# Designing a minibinder for an AcrR family transcriptional regulator

A histidine stands out on one helix of the target, an AcrR family transcriptional regulator from Actinomycetes, offering both a ring to lean against and hydrogen-bonding groups beside a largely nonpolar patch. The starting design was a 71-residue minibinder that met this surface mainly through its first two helices and the loop between them. All structures and binding effects described here came from computation, not from measurement.

Target sequence: MTTPSRRAAALPPEERREALIAATLPLVLEHGTDVSTRLIAEAAGVAEGTIFRVFPSKQDLMEAVLASAFDPSTVVDAIAELDRTAPLEDRLVAAVELMQARGRRIAGLMHAFAAHGSLPHREHDRDRGWRIRASEARVVDALALLVDPDRDELRCSPQETARRLRLITLALSSHRLVDTEPLPPTEIVSLLLDGLRRRDTAPPRPAHTMEVPAC

Starting binder: DFIVNVFLEFLKGVLENPGFRYTRKQLERMLRFFESYVPDDPEALEELRRRFRKAMRRLEASGSFADEDDE

Predicted complex (target, then binder):
């Protein structure tokens, strides 16, 4: 007497997994890890039983949601889509905003897990290598591409500029270095660029480039 | 590092938002969770633990822990 969902049966297993994670993440942020699998199924447009054909348990789904949040792919893709013809300051402000939003999302998920659910404790999730997959080198590489059009105006390589931007953003967004507020993205970018812009626009000489870089 | 910075952002939420009340046990479990991502990095482990102890002292001083079942 059951009528199977024709749409659920049409998606490949990998795409079904990703869709469930994507539908679940905002519900966890809003309701905590106690959110019902019925609500998740409604948000994902699938039958509730479909969840358990993909994830052996609700806990496995919650662990996948957390792992997805640490994966930098979403922020890397968003940075890659920024308009490289915009002024450098505007590009970097947008990138800082994207990195800050990622940090807030991860922190929100951690609060949801701490308050309402069992924390992931499966050390064997190392098969997914998420410490390695959370490699921030991909974020730095995306930022370096964003900087590259203006490389001749900067004292450091695009890669080093990107590394410093990421480091400063993390330090000033998540630390209490100022009284009560993280610095706005415009202030973070201003601090970086004031230290990295060339003072004079005179063309560099070849002999000058043989010295140790000011980086 | 990234893991340390995420933990600090978590702790900032604990300290600055009155709606985030946690038991001591919940926060200790959270510390162990973050430690599991840096098991062979003594500098990161020490930083996590140092920041945790500082946060715990502030929460104790302000009476901000949620109640546990230690009645």
């Amino acid at each position: 007497m059951t009528t199977p969902s024709r749409r659920a049966a049409a998606l490949p297993p990998e795409e079904r997994r990703e869709a469930l994670i994507a539908a679940t993440l905002p519900l966890v942020l809003e309701h905590g890890t106690d959110v019902s699998t019925r609500l998740i199924a409604e948000a994902a447009g699938v039958a509730e039983g479909t969840i358990f054909r993909v994830f052996p348990s609700k806990q496995d789904l919650m662990e996948a949601v957390l792992a997805s949040a640490f994966d930098p792919s979403t922020v890397v893709d968003a940075i890659a889509e920024l308009d490289r013809t915009a002024p450098l300051e505007d590009r970097l402000v947008a990138a800082v905003e994207l990195m800050q939003a990622r940090g807030r999302r991860i922190a929100g998920l951690m609060h949801a897990f701490a308050a309402h659910g069992s924390l992931p404790h499966r050390e064997h999730d190392r098969d997914r290598g998420w410490r390695i997959r959370a490699s921030e080198a991909r974020v730095v590489d995306a930022l370096a591409l964003l900087v590259d059009p203006d490389r001749d105006e900067l004292r450091c390589s695009p890669q080093e500029t990107a590394r410093r931007l990421r480091l400063i953003t993390l330090a000033l967004s998540s630390h209490r270095l100022v009284d009560t507020e993280p610095l706005p993205p415009t202030e973070i970018v201003s601090l970086l660029l004031d230290g990295l812009r060339r003072r004079d626009t005179a063309p560099p000489r070849p002999a000058h480039t043989m010295e140790v870089p000011a980086c | 590092d990234f893991i340390v910075n995420v933990f600090l952002e978590f702790l900032k939420g604990v300290l600055e938002n009155p709606g985030f009340r946690y038991t001591r046990k919940q926060l200790e479990r959270m510390l162990r969770f973050f430690e599991s991502y840096v098991p062979d990095d003594p500098e990161a482990l020490e930083e996590l633990r140092r920041r945790f102890r500082k946060a715990m002292r502030r929460l104790e001083a302000s009476g901000s822990f949620a109640d546990e079942d230690d009645e």

Each mutant was built on the parent sequence, meaning the best design up to that point, and compared with it. Swapped residues belonged to the binder, and the residues they touched belonged to the target.

## 1. Positions 2 and 20

The mutant had asparagine in place of Phe2, which lay against Phe70, Arg102, Ile106 and Glu136, and serine in place of Phe20, which touched His111. It was classified as affinity-reducing in the prediction. No reliable pose emerged, perhaps because small polar side chains could not cover the same surface as the rings.

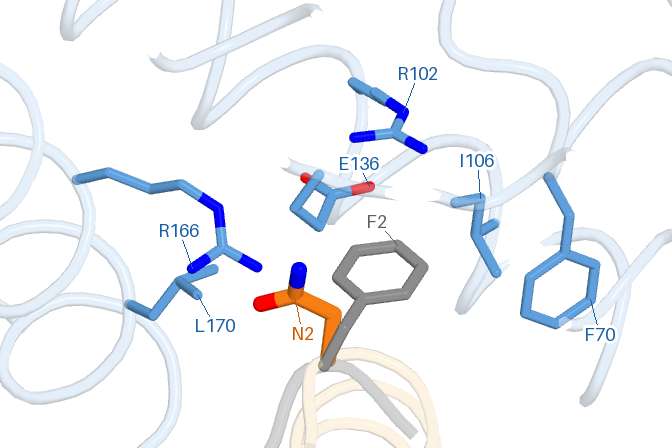
Asparagine (orange) in place of Phe2 (gray), overlaid on the parent pose, with target residues including Phe70, Arg102 and Ile106 in blue. Dashes in these pictures mark polar contacts in a single prediction; a bond that most other predictions lack is treated as absent in the text.

## 2. Positions 10 and 30

Isoleucine went in place of Phe10, which contacted Met110, His111 and Ala114, and glutamate in place of Met30, which contacted Met110, Ala114 and Leu119. The mutant's predicted grip on the target loosened. Its placement was uncertain; a charge on this nonpolar patch or the missing ring could have been responsible.

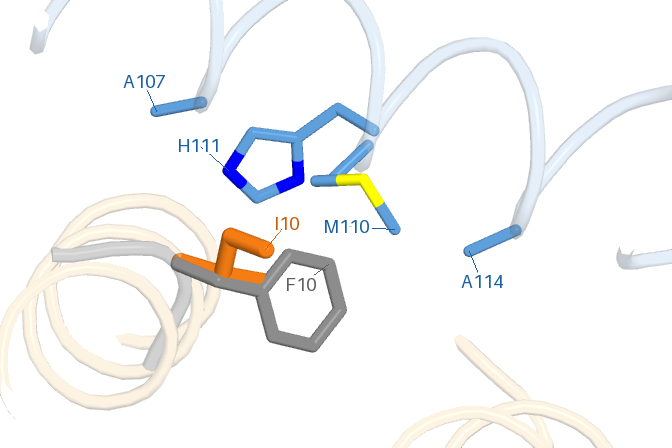
Isoleucine in place of Phe10, overlaid on the parent pose near Met110, His111 and Ala114.

## 3. Positions 30 and 36

This mutant carried glycine in place of Met30, on the same nonpolar patch, and valine in place of Ser36, which had no steady contact. With the parent sequence as the baseline, the swaps lowered predicted affinity. The binder found no dependable position. Glycine may have left Leu119 uncovered, and both new residues tend to disfavor helices.

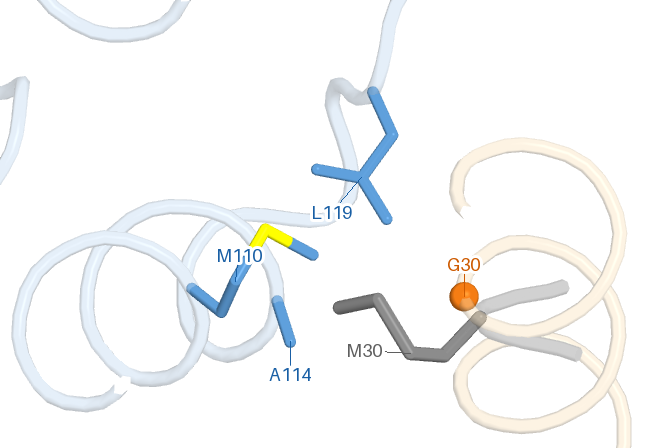
Glycine in place of Met30, with Met110, Ala114 and Leu119.

## 4. Positions 2, 13, 20 and 34

The swaps were tryptophan in place of Phe2, glutamine in place of Gly13, lysine in place of Phe20 and arginine in place of Phe34. Phe2 lay by Phe70 and Ile106, Gly13 grazed His111, Phe20 rested on it, and Phe34 touched Met110. Given these swaps, the mutant was expected to fall short of the parent sequence in binding. No trustworthy pose resulted, and no single swap could be blamed.

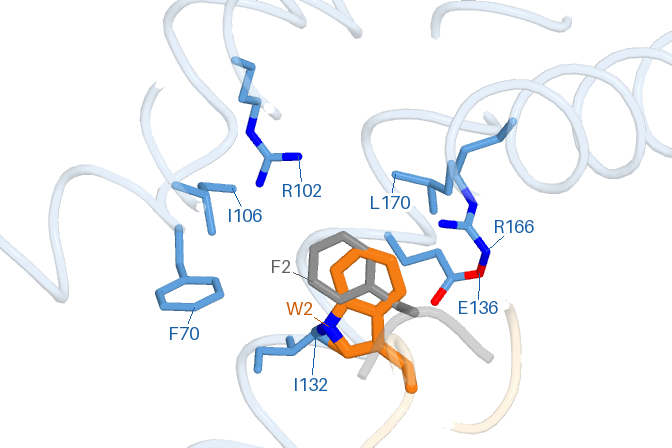
Tryptophan in place of Phe2, with Phe70, Arg102, Ile106 and Glu136.

## 5. Positions 10 and 20

Proline stood in place of Phe10, whose backbone hydrogen-bonded to His111, and leucine in place of Phe20, another neighbor of that histidine. The predicted classification was affinity-reducing. The complex was poorly defined, possibly because proline both removed the ring and disturbed the first helix.

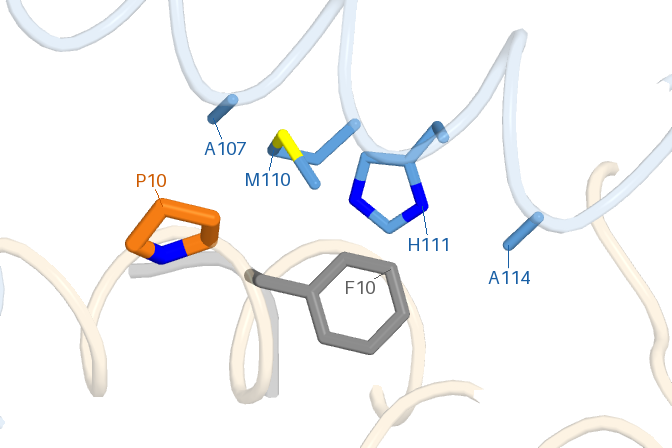
Proline in place of Phe10, overlaid on the parent pose near Met110 and His111.

## 6. Positions 10 and 20 again

The same two His111 contacts were changed, with histidine in place of Phe10 and proline in place of Phe20. The modelled grip weakened, and the pose was unresolved. Histidine kept a ring, but perhaps one too polar for Met110; proline may also have altered the loop.

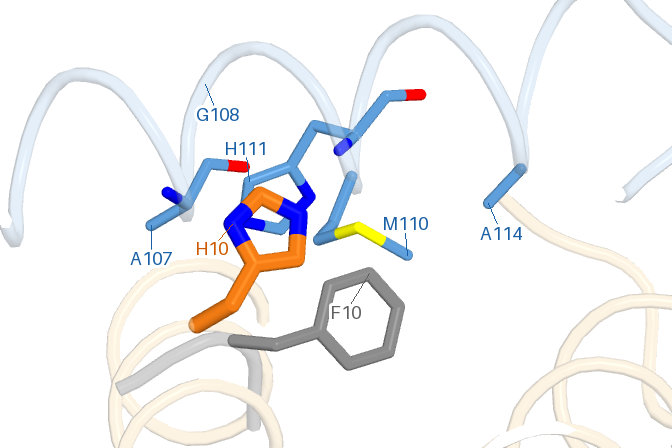
Histidine in place of Phe10, overlaid on the parent pose near Met110 and His111.

## 7. Positions 8, 15, 30 and 36

This mutant had alanine in place of Leu8, isoleucine in place of Leu15, valine in place of Met30 and glycine in place of Ser36. Leu8 had touched His175 and Met30 had reached Met110, Ala114 and Leu119, while the other two lacked steady contacts. Relative to the parent sequence, predicted affinity rose greatly, and the mutant became the new parent.

Val30 kept only Leu119, Gly36 brushed Asp125, and Ala8 and Ile15 made no lasting contact. Elsewhere, binder Phe33 gained target Phe70, and binder Val14 met target His111 as binder Phe20 left it. Smaller side chains may have let the helices settle better, but no swap was isolated.

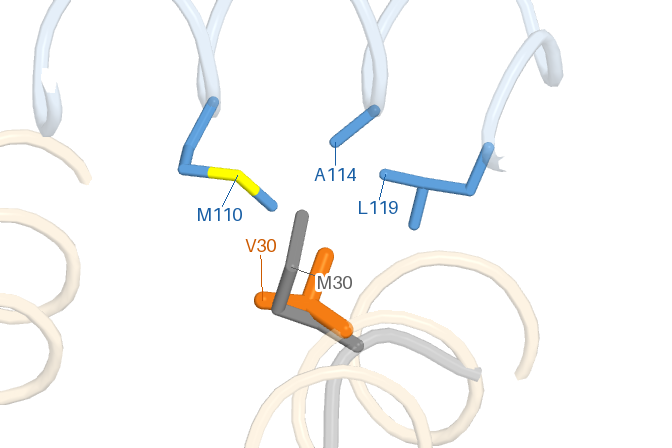
Valine in place of Met30, with Met110, Ala114 and Leu119.

## 8. Positions 9 and 30

Aspartate went in place of Glu9, which skimmed Arg104, Ala107, Ser173 and Ser174, and isoleucine in place of Val30, which rested on Leu119. The mutant was expected to bind far less well than the parent sequence. No credible pose remained. The contacts did not explain so large an effect from two conservative swaps.

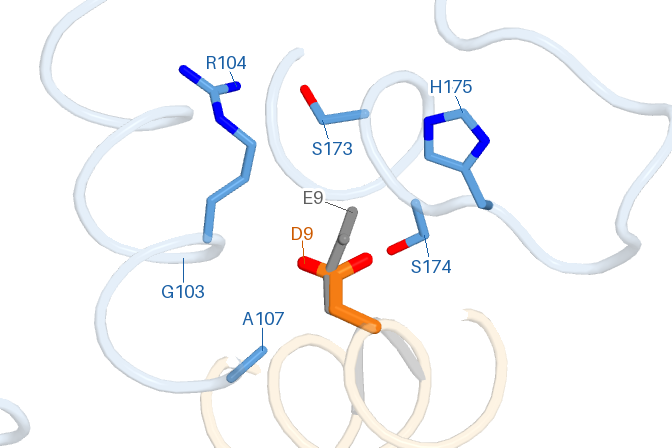
Aspartate in place of Glu9, overlaid on the parent pose near Arg104, Ala107 and Ser174.

## 9. Positions 10 and 20 revisited

The mutant carried asparagine in place of Phe10, still against Met110, His111 and Ala114, and leucine in place of Phe20, now against Ala115. It was classed as strongly affinity-reducing in the model. It could not be placed with confidence, plausibly because a small amide covered the nonpolar patch poorly.

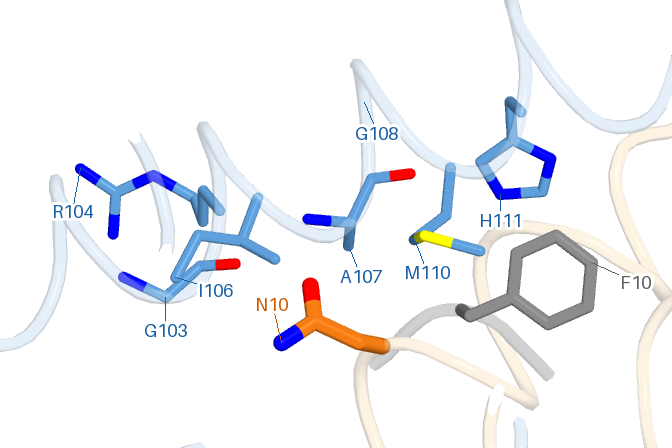
Asparagine in place of Phe10, overlaid on the parent pose near Ala107, Met110 and His111.

## 10. Positions 16 and 40

Lysine went in place of Glu16, which had no steady contact, and glutamate in place of Asp40, which formed a salt bridge with Arg126. The predicted grip tightened, and both swaps were carried forward.

Glu40 kept the salt bridge, and Lys16 stayed clear of the target. Binder Phe20 moved from target Ala115 back to His111, binder Val14 lost that histidine, and binder Tyr22 gained a hydrogen bond to its backbone. The longer acid may have reached Arg126 more comfortably, though either swap could have mattered.

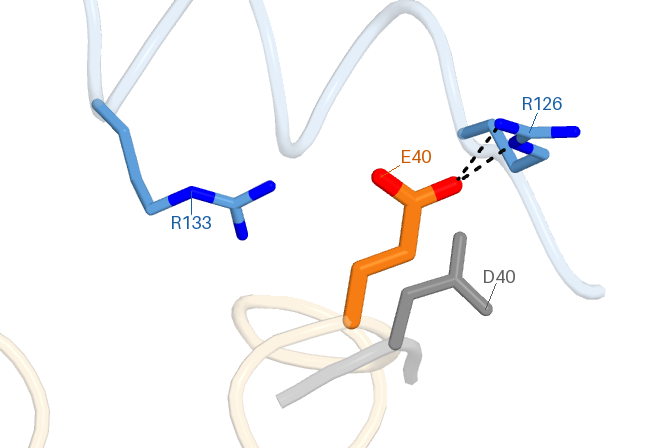
Glutamate in place of Asp40, with Arg126 and Arg133.

## 11. Positions 12 and 20

The swaps were arginine in place of Lys12, which lay against His175, and arginine in place of Phe20, which lay against His111. Compared with the parent sequence, computed affinity dropped sharply.

The pose shifted, leaving Arg12 grazing Ser173 and Pro182, and Arg20 without a steady partner. Binder Gln26 gained a hydrogen bond to the target's Ala115 backbone, but binder Glu9, Tyr22 and Tyr37 lost contacts with Ala107, the His111 backbone and Phe70, respectively. These scattered losses probably outweighed the gain.

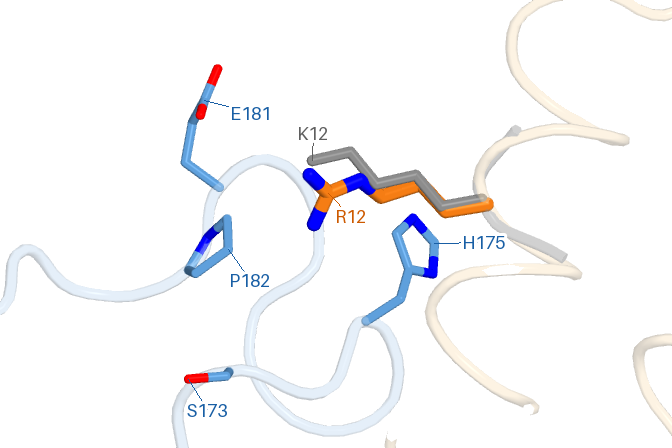
Arginine in place of Lys12, with Ser173, His175 and Pro182.

## 12. Positions 33 and 58

Valine stood in place of Phe33, which nestled among Leu66, Phe70, Met110, Leu119 and Pro120, and glutamine in place of Arg58, which brushed Val178. The mutant was expected to fall far short of the parent sequence in binding. It adopted a different pose, with Val33 against Leu172, Leu183 and Leu191 and Gln58 free. Valine was probably too small to anchor the original pocket.

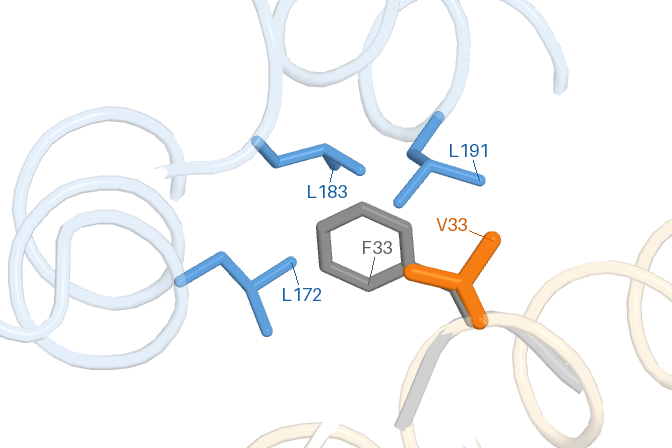
Valine in place of Phe33, with the parent binder overlaid on the new pose near Leu172, Leu183 and Leu191.

## 13. Positions 10, 13, 15 and 38

This mutant had leucine in place of Phe10, histidine in place of Gly13, arginine in place of Ile15 and glutamine in place of Val38. Phe10 had contacted Met110 and His111, while the others lightly touched His111, Leu177 and Arg133, respectively. The predicted classification was strongly affinity-reducing. No reliable pose appeared; losing the ring and crowding His111 were both possible causes.

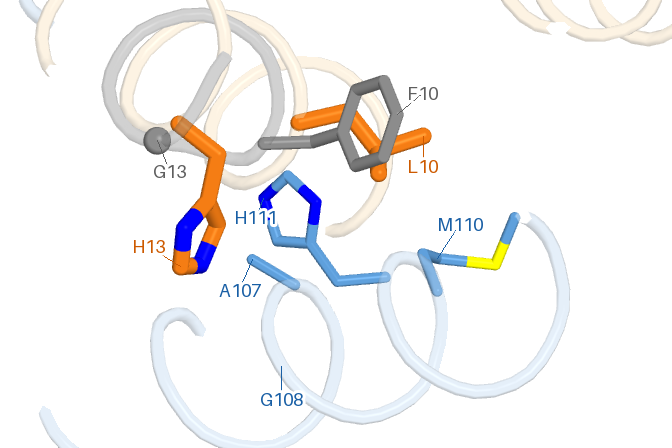
Leucine in place of Phe10 and histidine in place of Gly13, overlaid on the parent pose near Met110 and His111.

## 14. Positions 20 and 37

Serine went in place of Phe20, beside His111, and valine in place of Tyr37, which covered Phe70 and Ile132. The modelled grip loosened greatly. Ser20 made no steady contact and Val37 only grazed Phe70. Binder Tyr22 lost its hydrogen bond to the target's His111 backbone, while binder Gln26 gained one to that of Ala115. Both new side chains seemed too short to replace the rings.

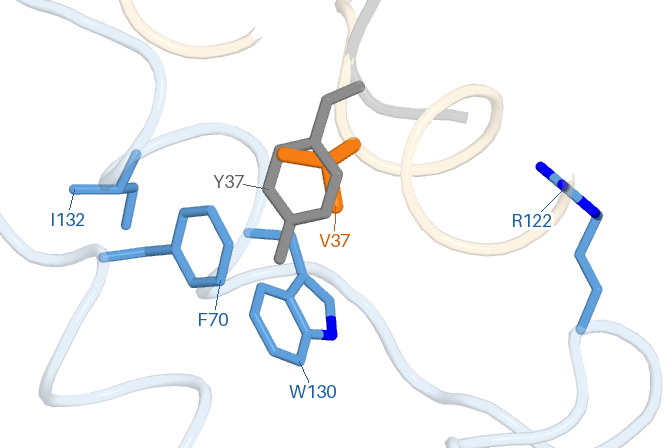
Valine in place of Tyr37, with Phe70 and Ile132.

## 15. Positions 33 and 39

The mutant carried tyrosine in place of Phe33, in the pocket between Leu66 and Pro120, and glutamate in place of Pro39, which skimmed His124. Predicted affinity stayed near baseline, and the parent sequence was retained. Tyr33 kept the same partners, Glu39 formed a salt bridge with Arg126, and binder Val30 gained target Met110. The pocket apparently accepted a hydroxyl, and another acid may have added little with binder Glu40 already at Arg126.

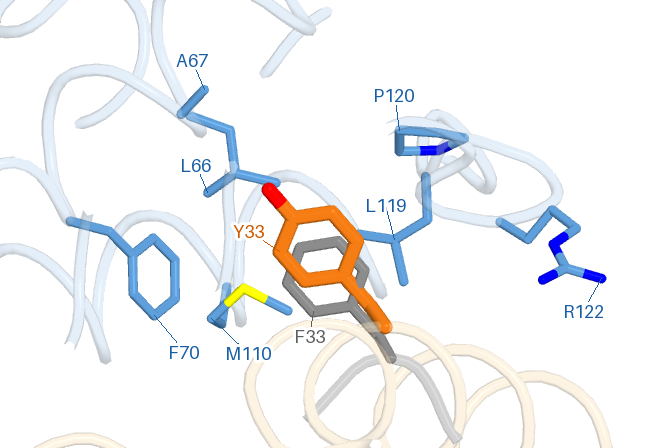
Tyrosine in place of Phe33, with Leu66, Phe70, Met110, Leu119 and Pro120.

## 16. Positions 13 and 33

Lysine stood in place of Gly13, which grazed His111, and methionine in place of the pocket-filling Phe33. Given these swaps, binding was expected to be much weaker than the parent's. The pose became uncertain. Flexible methionine may have filled the pocket less well than a ring, or lysine may have crowded His111.

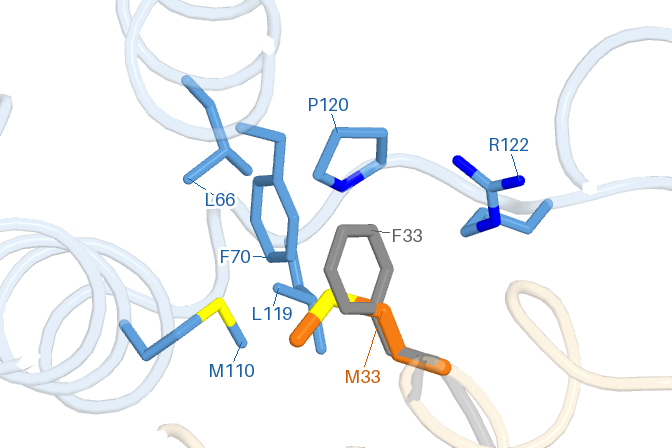
Methionine in place of Phe33, overlaid on the parent pose near Leu66, Phe70 and Met110.

## 17. Positions 20 and 22

The swaps were arginine in place of Phe20, which touched His111, and leucine in place of Tyr22, which hydrogen-bonded to His111 and lay against it, Ala114 and Ala115. The mutant was classified as affinity-enhancing in the prediction and became the parent sequence.

Leu22 kept the packing without the hydrogen bonds. Arg20 rested on His111 and made a backbone hydrogen bond with it, while binder Phe10 lost such a bond and gained target Ala107. Arg20 had found no partner in mutant 11, so its fit probably depended on context, perhaps on room left by the smaller leucine.

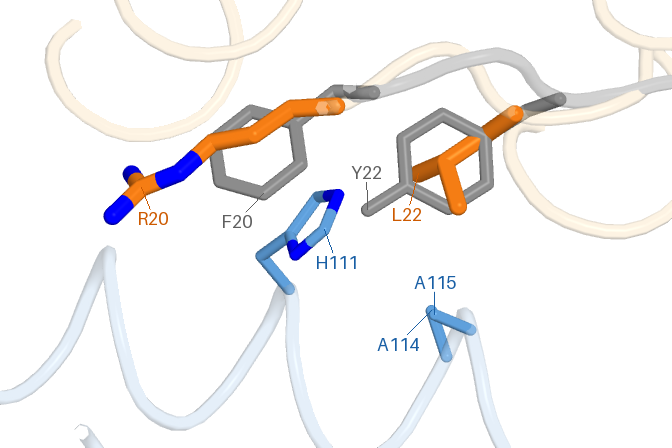
Leucine in place of Tyr22 and arginine in place of Phe20, with His111, Ala114 and Ala115.

## 18. Positions 10 and 71

Tryptophan went in place of Phe10, which contacted Ala107, Met110 and His111, and glycine in place of Glu71, which had no steady contact. The predicted grip slackened greatly. Trp10 kept Ala107 and Met110 but lost His111, and Gly71 stayed free. Binder Glu9 lost target Arg104 and Ala107, and binder Arg20 lost its hydrogen bond, suggesting that the larger ring displaced its neighbors.

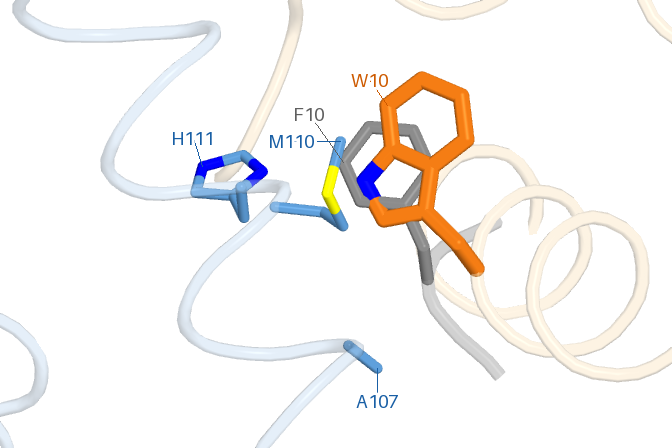
Tryptophan in place of Phe10, with Ala107, Met110 and His111.

## The resulting design and what the target favored

The best design was mutant 17, which also retained the swaps from mutants 7 and 10. It had a confidently modelled interface and was predicted to bind far better than the starting design.

Final binder: DFIVNVFAEFLKGVIKNPGRRLTRKQLERVLRFFEGYVPEDPEALEELRRRFRKAMRRLEASGSFADEDDE

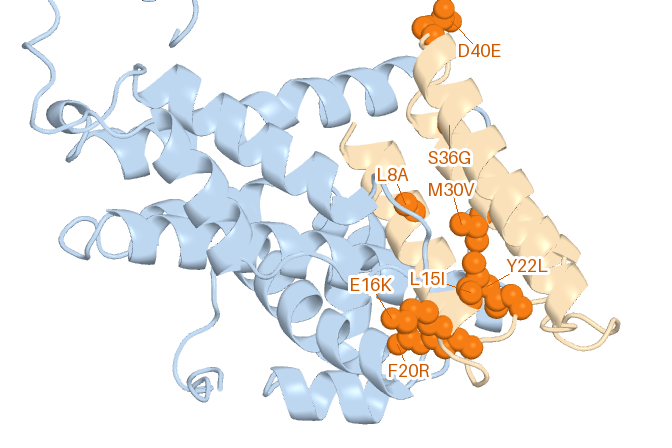
The final complex, with the target pale blue, the binder pale orange and side chains that differ from the start as orange spheres.

Swaps always came in groups, so each preference was an inference. The predictions favored an aromatic core on the binder: phenylalanine at 10 against target Ala107, Met110 and His111, phenylalanine or tyrosine at 33 in the pocket around target Leu66 and Leu119, and Tyr37 over target Phe70 and Ile132. Binder Phe2, by target Ile106, and Phe34, by target Met110, were also retained.

Around that core, the models favored compact valine at binder position 30, Arg20 paired with Leu22 beside target His111, and acids facing target arginines, with Glu40 at Arg126 and the unvaried Asp1 and Asp41 at Arg133. They argued against replacing Phe10 with anything tried, larger or smaller, and against losing the ring at 33 or 37. Bulky residues in place of Gly13, and glutamate, glycine or isoleucine at 30, appeared only in mutants predicted to bind more weakly.